The target is tRNA 5-hydroxyuridine methyltransferase from Eubacteriales, or possibly one domain of it: MNITNDLVTEYINHRYQPVNDRLDQLRQLGEQDNVPIILKETETFLNMVLALKRPQKILEVGTAIGYSSLYFAERCQKAEIYTIEKNEYAVNSARHNIAAAGLEHRIHSLFGDGQEQIEKLRDQGVDGFDFVFIDAAKSHYKRFFDAAITICEKNALIVSDNILQRAMTASDKYDTNGKHRTNIKKMREYVDYIVNDRTLDTSLMSIGDGIAVSIYRG

The starting design is an 89-residue minibinder: MTPEELQALRQQVAKLFEYYDNFDDENIDAQQAEAMAELRGILARYRDANPEIAALLRRLNRIGAGDHEGFDRLISALGRFLFRKRMAS

Here is the predicted structure of the unmutated complex.
């Protein structure tokens, strides 16, 4: 279900415009396959955030089929994007889509666990990330965040998508089947952590499926 | 398999992959048992439509409850199968 009223969501999304035809087609294909792709509300919010931040080095945890990676590359023409995916179908699909767009030189697709791949980047001396997008396994946001911080510069933005999990994070009553208890627990712990940590300046917003934006103050 | 059957399979497996990605050390045995049961149901629907799916189902049925590496390898093999079929269509 939507976090916001369905009519409000429909009204706003009626004004949505995709970045280009390639991304529009990729969204349609992903939606047909139930592949997780950022919501149109989330993308609309990110349009503003990216225009203000103008990131140069983006870390994405959760490539899926590459929609967000391609979106970042299109909105941030000078950025290098490092994107991590653990699922073999997804990473192969993303690499295909990145190659079809001619963006392999700016979008670096990493196959593996998010924490492990970030640690490898650190060991290779790849750091200085000024923007992080976490949109991966909901029970693992804390360990992805902790890893990402080690390669971020001060004042990096860390964006955590889907933190409300169709409202289940806010109340157990929305977990009607009881099948999401671990995800709910872990996400609540993560949200409490980023709101209370003194090195972070965090804002929570009920946009799309919930977004947290944390500024890393160091 | 028809394009429609492949699409339905991709849709069902996408939700399973999301659950698999959320495995954690504290609950992994129960999480894997649940994922394996669901995947058996998914693959069984298509076993007669494609011999590779039948083979994946037979592999799944031989994976022991605590064999996390075996299940990881099966998930990878399923991912490779789906990608190959996507590119061929």
């Amino acid at each position: 279900m939507n976090i916001t009223n369905d009519l409000v969501t429909e009204y706003i999304n009626h004004r949505y415009q995709p970045v280009n035809d390639r991304l529009d087609q990729l969204r349609q294909l992903g939606e047909q396959d139930n592949v997780p792709i950022i919501l149109k509300e989330t993308e609309t919010f990110l349009n503003m955030v990216l225009a203000l931040k103008r990131p140069q080095k983006i870390l994405e945890v959760g490539t899926a089929i590459g929609y967000s990676s391609l979106y970042f590359a299109e909105r941030c023409q000078k950025a290098e994007i490092y994107t991590i995916e653990k699922n073999e179908y997804a990473v192969n699909s993303a690499r295909h889509n990145i190659a079809a767009a001619g963006l392999e030189h700016r979008i670096h697709s990493l196959f593996g666990d998010g924490q492990e791949q970030i640690e490898k980047l650190r060991d290779q001396g790849v750091d200085g990330f000024d923007f992080v997008f976490i949109d991966a396994a909901k029970s693992h946001y804390k360990r992805f965040f902790d890893a990402a911080i080690t390669i971020c510069e001060k004042n990096a933005l860390i964006v955590s998508d889907n933190i409300l999990q169709r409202a289940m994070t806010a109340s157990d009553k929305y977990d009607t089947n009881g099948k999401h208890r671990t995800n709910i627990k872990k996400m609540r712990e993560y949200v409490d952590y980023i709101v209370n940590d003194r090195t972070l300046d965090t804002s929570l917003m009920s946009i799309g499926d919930g977004i947290a934006v944390s500024i890393y103050r160091g | 398999m028809t394009p429609e059957e492949l699409q339905a399979l991709r849709q069902q497996v996408a939700k399973l992959f999301e659950y698999y990605d959320n495995f954690d050390d504290e609950n992994i045995d129960a999480q894997q048992a649940e994922a394996m049961a669901e995947l058996r149901g998914i693959l069984a629907r298509y076993r007669d439509a494609n011999p590779e799916i039948a083979a994946l189902l037979r592999r799944l049925n031989r994976i022991g409850a605590g064999d996390h590496e075996g299940f990881d390898r099966l998930i990878s093999a399923l991912g490779r199968f789906l990608f190959r079929k996507r590119m061929a269509s």

The site combines helices and loops. Binder helix 1 runs past the target's Gln32, Asp33, Asn34 and Asn87, and its end and the following loop meet target residues 137 to 140, Thr182 and Asn183. Binder helix 4 lies against the target helix bearing Glu88, Tyr89, Asn92, Ser93 and His96.

All complexes here are computer models, so the structures and binding outcomes are predictions, not measurements. Each mutant is made from, and compared with, the best design so far, called the parent.

## Mutant 1: Glu18Gln/Phe83Ile

With Glu18Gln/Phe83Ile, the binder is predicted to bind far worse. In the parent, binder Glu18 has no lasting hold on the target, whereas Phe83 rests against the target's Tyr89, Asn92, Ser93 and His96. The mutant cannot be placed reliably, so its contacts are unknown. Isoleucine probably covers less of that helix face than a flat ring does, but the two replacements cannot be separated.

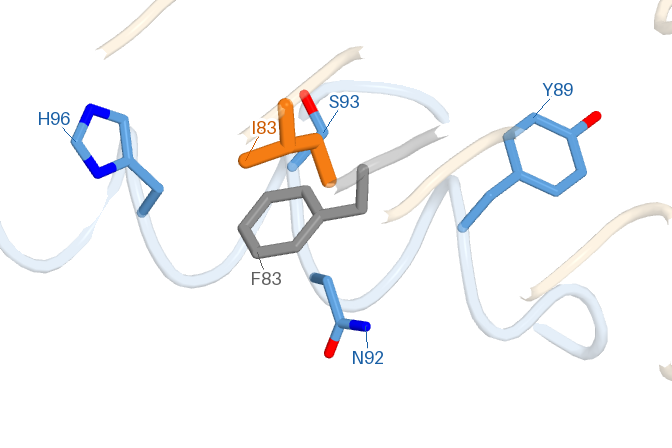
Phe83Ile beside target Tyr89, Asn92, Ser93 and His96, with the old side chain gray, the new one orange and target residues blue. Throughout, dashed lines are the polar contacts of just the one model drawn; the text follows the consensus of the predictions, so the two can differ.

## Mutant 2: Gln31Tyr

The Gln31Tyr mutant is predicted to bind far worse. Gln31, in binder helix 2, makes no consistent target contact, yet tyrosine here leaves the binding mode uncertain. The bulky ring might disturb the binder's own structure, but the contacts do not explain the result.

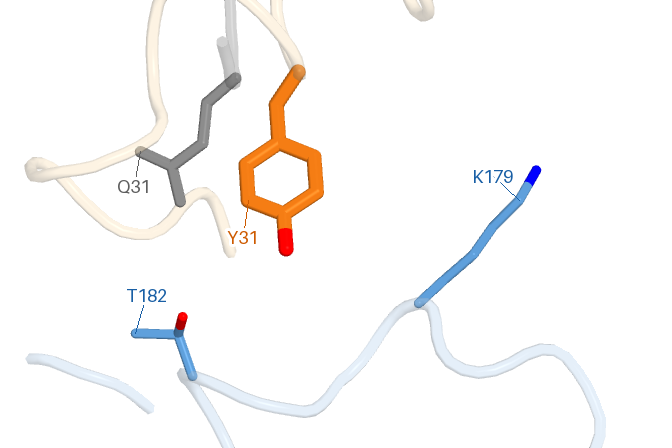
Gln31Tyr with target Lys179 and Thr182.

## Mutant 3: Phe23Leu

Phe23Leu is predicted to bind far worse than the parent. This binder loop residue hydrogen-bonds to target His140 through its backbone, which leucine could also do, yet no dependable complex emerges. The ring may therefore help hold the loop in shape.

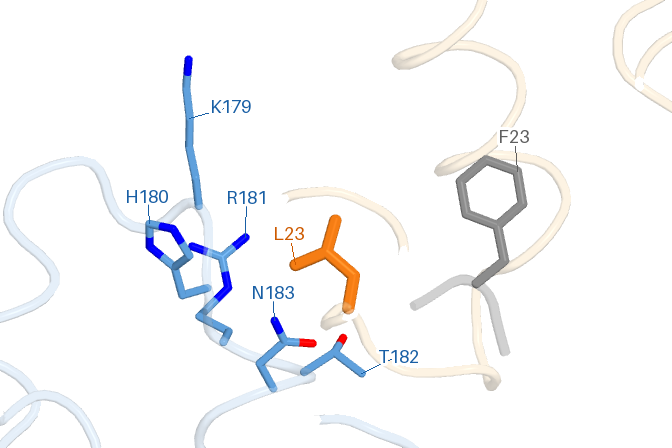
Phe23Leu laid onto the parent's pose, with target residues Lys179 through Asn183.

## Mutant 4: Leu82Val

After Leu82Val, the design is predicted to bind far worse. Leu82, in binder helix 4, leans on target Tyr89, and the valine mutant has no trustworthy placement. Valine is also hydrophobic, but it is shorter and less suited to helices, so it may fail to reach the ring.

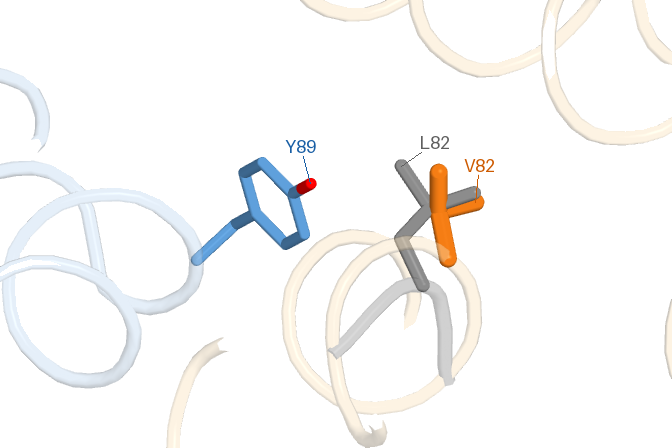
Leu82Val laid onto the parent's pose, next to target Tyr89.

## Mutant 5: Asp24Glu

The Asp24Glu mutant is predicted to bind worse. Asp24, in the binder loop, touches target Thr182. The longer glutamate keeps that contact and adds a hydrogen bond to target Ser139, but the backbone of binder Asn22 loses its bond to the same serine. The new bond seems to come at the expense of a more useful one.

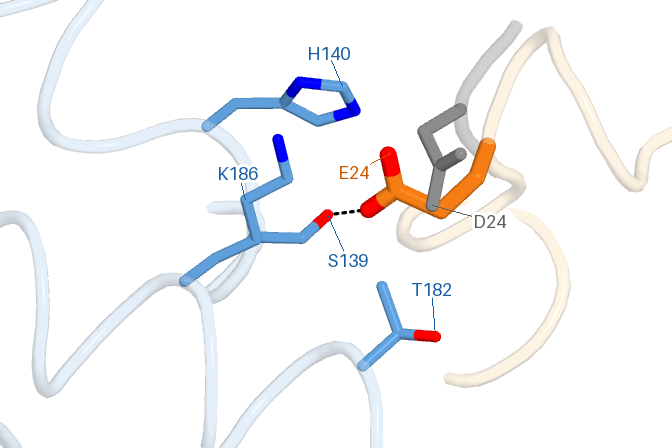
Asp24Glu with target Ser139, His140, Thr182 and Lys186.

## Mutant 6: Arg10Lys/Phe83Asn

Combining Arg10Lys/Phe83Asn gives a design predicted to bind far worse. In the parent, Arg10 of helix 1 forms a salt bridge with target Asp33, and Phe83 covers the patch from target Tyr89 to His96. The mutant's position is unresolved. Lysine keeps the charge, while the small, polar asparagine gives up the ring, so position 83 is the likelier cause, though this is unproven.

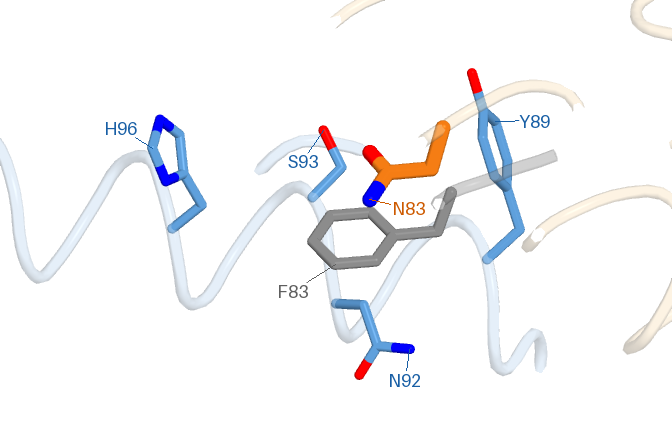
Phe83Asn with target Tyr89, Asn92, Ser93 and His96.

## Mutant 7: Ala14Val/Lys85Ile

The Ala14Val/Lys85Ile mutant is predicted to bind better. In binder helix 1, Ala14 touches target Asn34, whereas the larger valine reaches target Tyr89. Position 85, in binder helix 4, has no regular target contact with either side chain. Elsewhere, binder Gln7 gains a hydrogen bond to the backbone of target Gln32 and binder Glu18 settles against target Pro36, while binder Asn22 loses touch with target Asn183.

Extra hydrophobic surface against Tyr89 is a plausible explanation, although Ile85 could contribute indirectly. Both replacements are carried forward in the new parent.

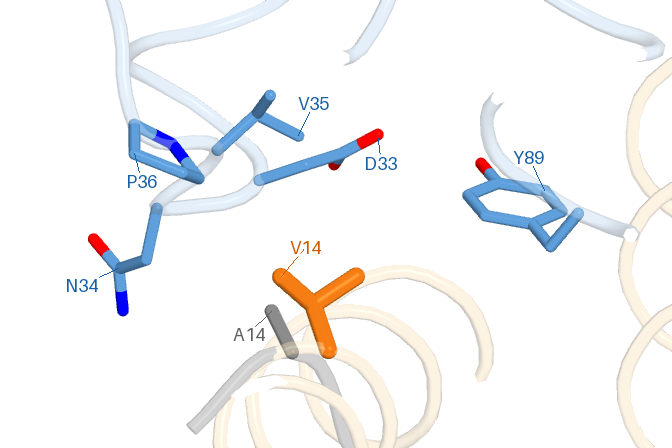
Ala14Val with target Asp33, Asn34, Val35, Pro36 and Tyr89.

## Mutant 8: Arg10Gln

With Arg10Gln, the binder is predicted to bind worse. Glutamine still lies against target Asp33 and also touches target Tyr89, and binder Asn22 regains its contact with target Asn183. A neutral amide cannot form arginine's salt bridge to Asp33, however, and that loss apparently outweighs the gains.

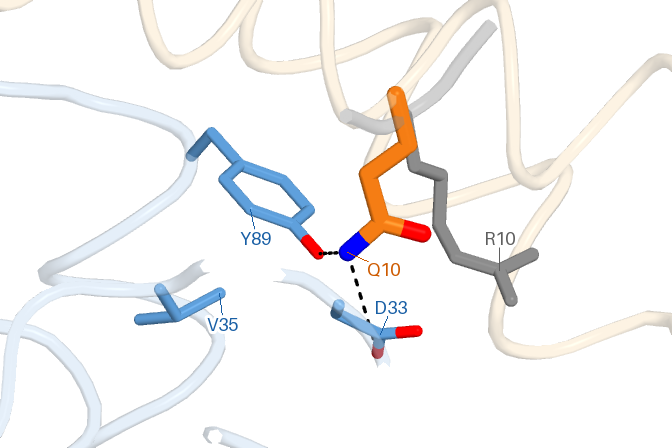
Arg10Gln with target Asp33, Val35 and Tyr89.

## Mutant 9: Glu34Asp

Glu34Asp is predicted to bind about as well as the parent. Glu34, in binder helix 2, only grazes target Lys179, and the shorter aspartate has no persistent partner. So marginal a contact seems to matter little, and the parent keeps Glu34.

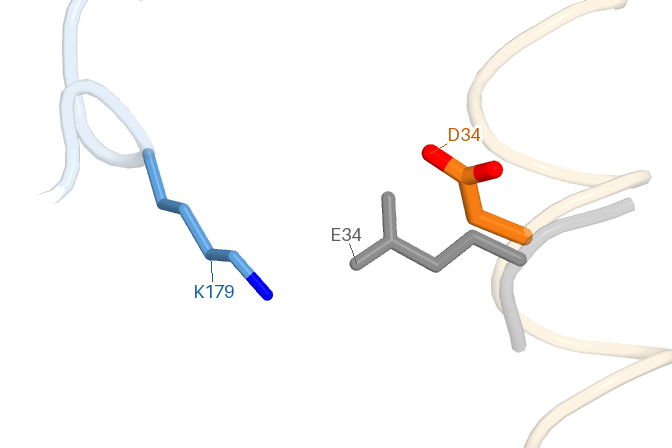
Binder replacement Glu34Asp with target Lys179.

## Mutant 10: Val14Ala/Gly79Ala

The Val14Ala/Gly79Ala mutant is predicted to bind far worse. In the parent, Val14 sits against target Tyr89 and Gly79, in helix 4, just brushes it. The mutant yields no reliable complex. Because the starting design has a defined interface with Ala14, suspicion falls on position 79, where even a methyl group might crowd the tyrosine. Gly79Ala is not tested alone, however.

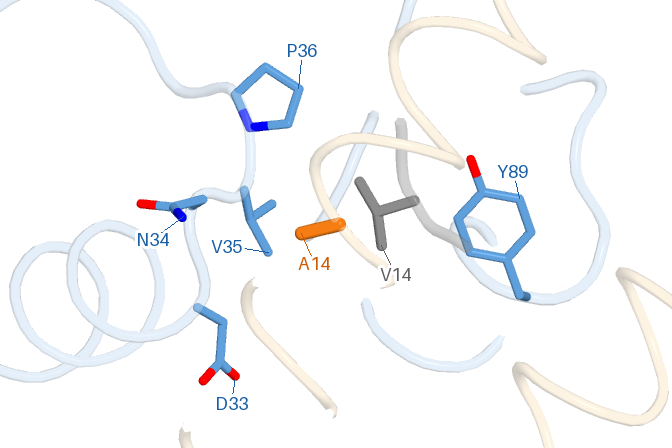
Val14Ala with target Asp33, Asn34, Val35, Pro36 and Tyr89.

## Mutant 11: Asn22Val/Gly79Ile

Together, Asn22Val/Gly79Ile make a design predicted to bind far worse. Asn22, at the end of binder helix 1, touches target Ala137 and hydrogen-bonds to the backbone of target Lys138 and Ser139, with further bonds to that serine. Valine's side chain cannot hydrogen-bond, and isoleucine adds bulk where Gly79 skims target Tyr89. Either could explain why the mutant finds no clear binding mode.

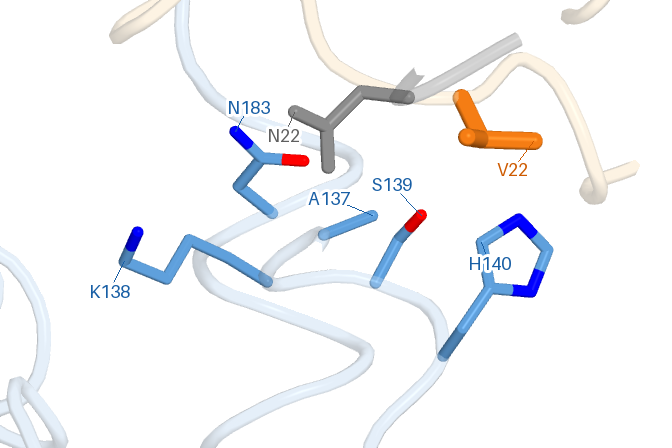
Asn22Val with target Ala137, Lys138, Ser139, His140 and Asn183.

## Mutant 12: Phe17Gln/Asn22Ser

The Phe17Gln/Asn22Ser mutant is predicted to bind far worse. Phe17, in binder helix 1, lies across target Asn87 and Tyr89, and glutamine removes its aromatic surface. Serine is polar but may be too short to reproduce the bonds from Asn22 to target Lys138 and Ser139. The resulting complex is too uncertain to interpret, and neither replacement can be singled out.

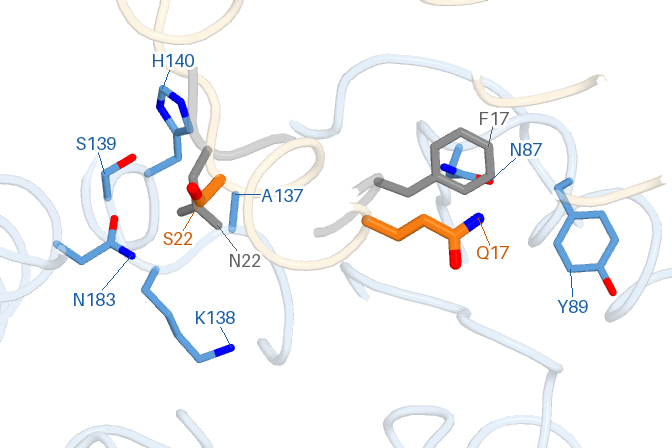
Phe17Gln/Asn22Ser with target Asn87, Tyr89, Ala137 through His140, and Asn183.

## Mutant 13: Phe17Arg/Asn22Pro

With Phe17Arg/Asn22Pro, the binder is predicted to bind far worse. Arginine puts a flexible, charged chain where the ring meets target Asn87 and Tyr89. Proline lacks both asparagine's side-chain amide and a backbone NH, and it may distort the helix end facing target Ser139. No dependable placement emerges, and either change could be responsible.

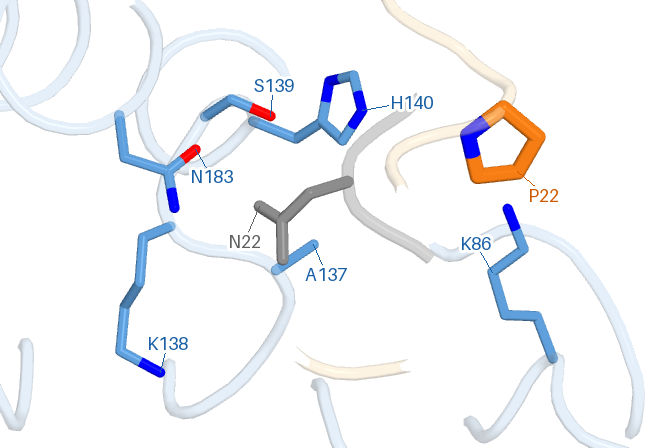
Asn22Pro laid onto the parent's pose, with target Lys86, Ala137 through His140, and Asn183.

## Mutant 14: Arg80Gln

Arg80Gln is predicted to bind far worse. Arg80, in binder helix 4, forms a salt bridge with target Glu88, and glutamine stays in contact but offers only a neutral hydrogen bond. Binder Asn22 also loses a bond to target Ser139, and binder Arg86 comes away from target Tyr89. New contacts from binder Asp24 and Asn27 to target Thr182 do not compensate. As at position 10, an acidic partner seems to favor a positive charge.

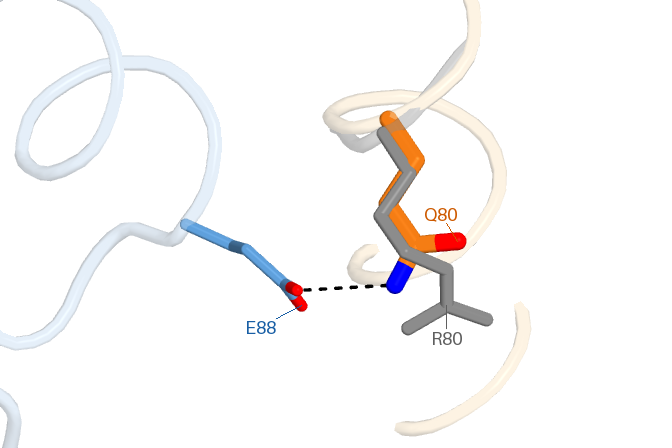
Arg80Gln with target Glu88.

## Mutant 15: Asp21Ala

The Asp21Ala mutant is predicted to bind better. Asp21, in binder helix 1, touches target Lys86 but also sits near the negative charge of target Glu85. Alanine makes only faint contact with target Ala137 and His140. Meanwhile, binder Asn27 gains a hydrogen bond to target Thr182, and binder Ser76 loses one to target Glu88.

Since alanine adds so little surface, the benefit probably comes from relieving repulsion between two acids. Ala21 is carried forward in the new parent.

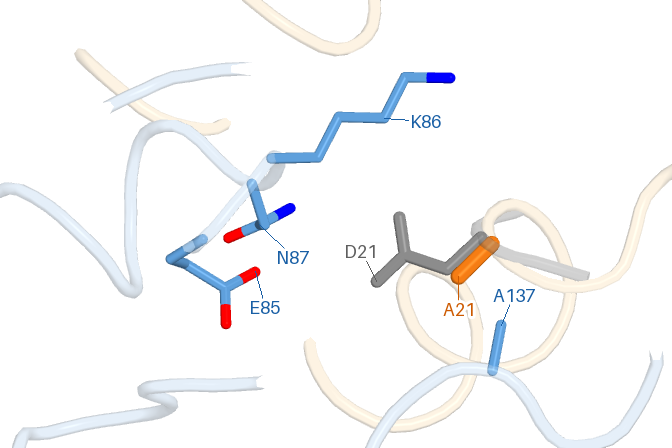
Asp21Ala with target Glu85, Lys86, Asn87 and Ala137.

## Mutant 16: Gln7Leu/Asn61Asp

The Gln7Leu/Asn61Asp mutant is predicted to bind about the same as its parent. In binder helix 1, Gln7 hydrogen-bonds to the backbone of target Gln32, whereas leucine simply rests against that residue. Position 61, in helix 3, has no stable target contact before or after, and binder Ser76 recovers its bond to target Glu88. These exchanges may roughly cancel, and neither replacement is kept.

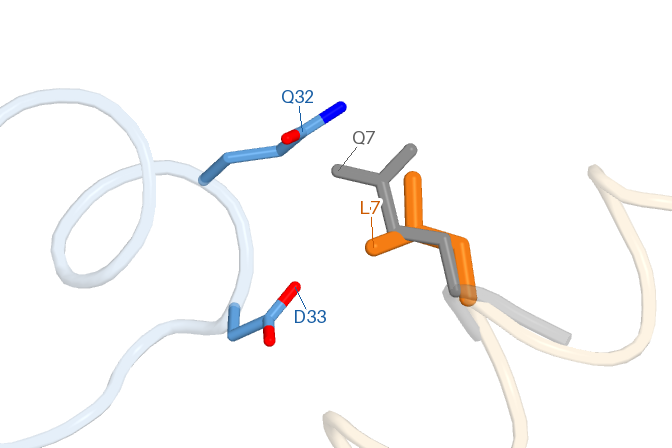
Gln7Leu with target Gln32 and Asp33.

## Mutant 17: Leu9Phe/Arg45Gly

With Leu9Phe/Arg45Gly, predicted binding is essentially unchanged. Neither position 9 in binder helix 1 nor position 45 in helix 2 engages the target consistently with its old or new residue, which probably explains the tolerance. The parent is retained.

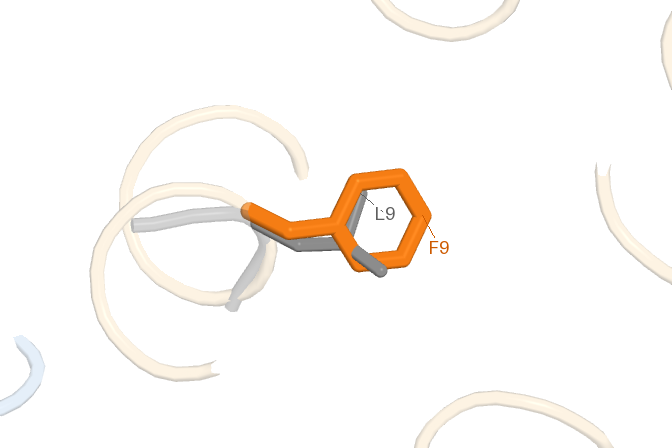
Leu9Phe, with no target residue close enough to be drawn.

## The final design and what the target favors

The best design is mutant 15, which carries Ala14Val/Asp21Ala/Lys85Ile and is predicted to bind far better than the start, with a confidently modeled interface: MTPEELQALRQQVVKLFEYYANFDDENIDAQQAEAMAELRGILARYRDANPEIAALLRRLNRIGAGDHEGFDRLISALGRFLFRIRMAS

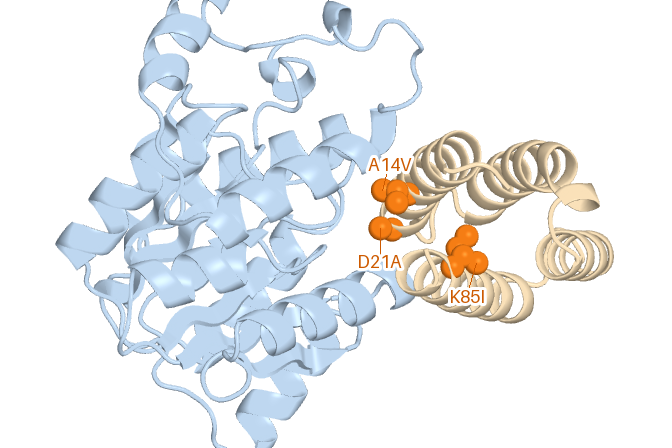
The final complex, with the target pale blue, the binder pale orange and side chains that differ from the start as orange spheres.

The predictions favor hydrophobic side chains around target Tyr89: valine at binder position 14, leucine at 82 and phenylalanine at 83, with nearby Phe17 against target Asn87. They also favor keeping glycine at 79. Of these positions, only 82 is tested on its own.

Charge should complement the target's acids. The models prefer binder Arg10 facing target Asp33, binder Arg80 facing target Glu88, and a small, neutral residue at binder position 21 near target Glu85. Against the target loop from Ala137 to His140, they favor binder Phe23, Asp24 and the hydrogen-bonding amide of Asn22, although Asn22 is only ever replaced alongside another residue.

The changes to avoid are neutralizing either arginine, placing an acid at 21, shortening Leu82, removing the aromatic rings, lengthening Asp24 and introducing tyrosine at 31. Binder positions 7, 9, 34, 45 and 61 appear more forgiving, at least for the replacements tried.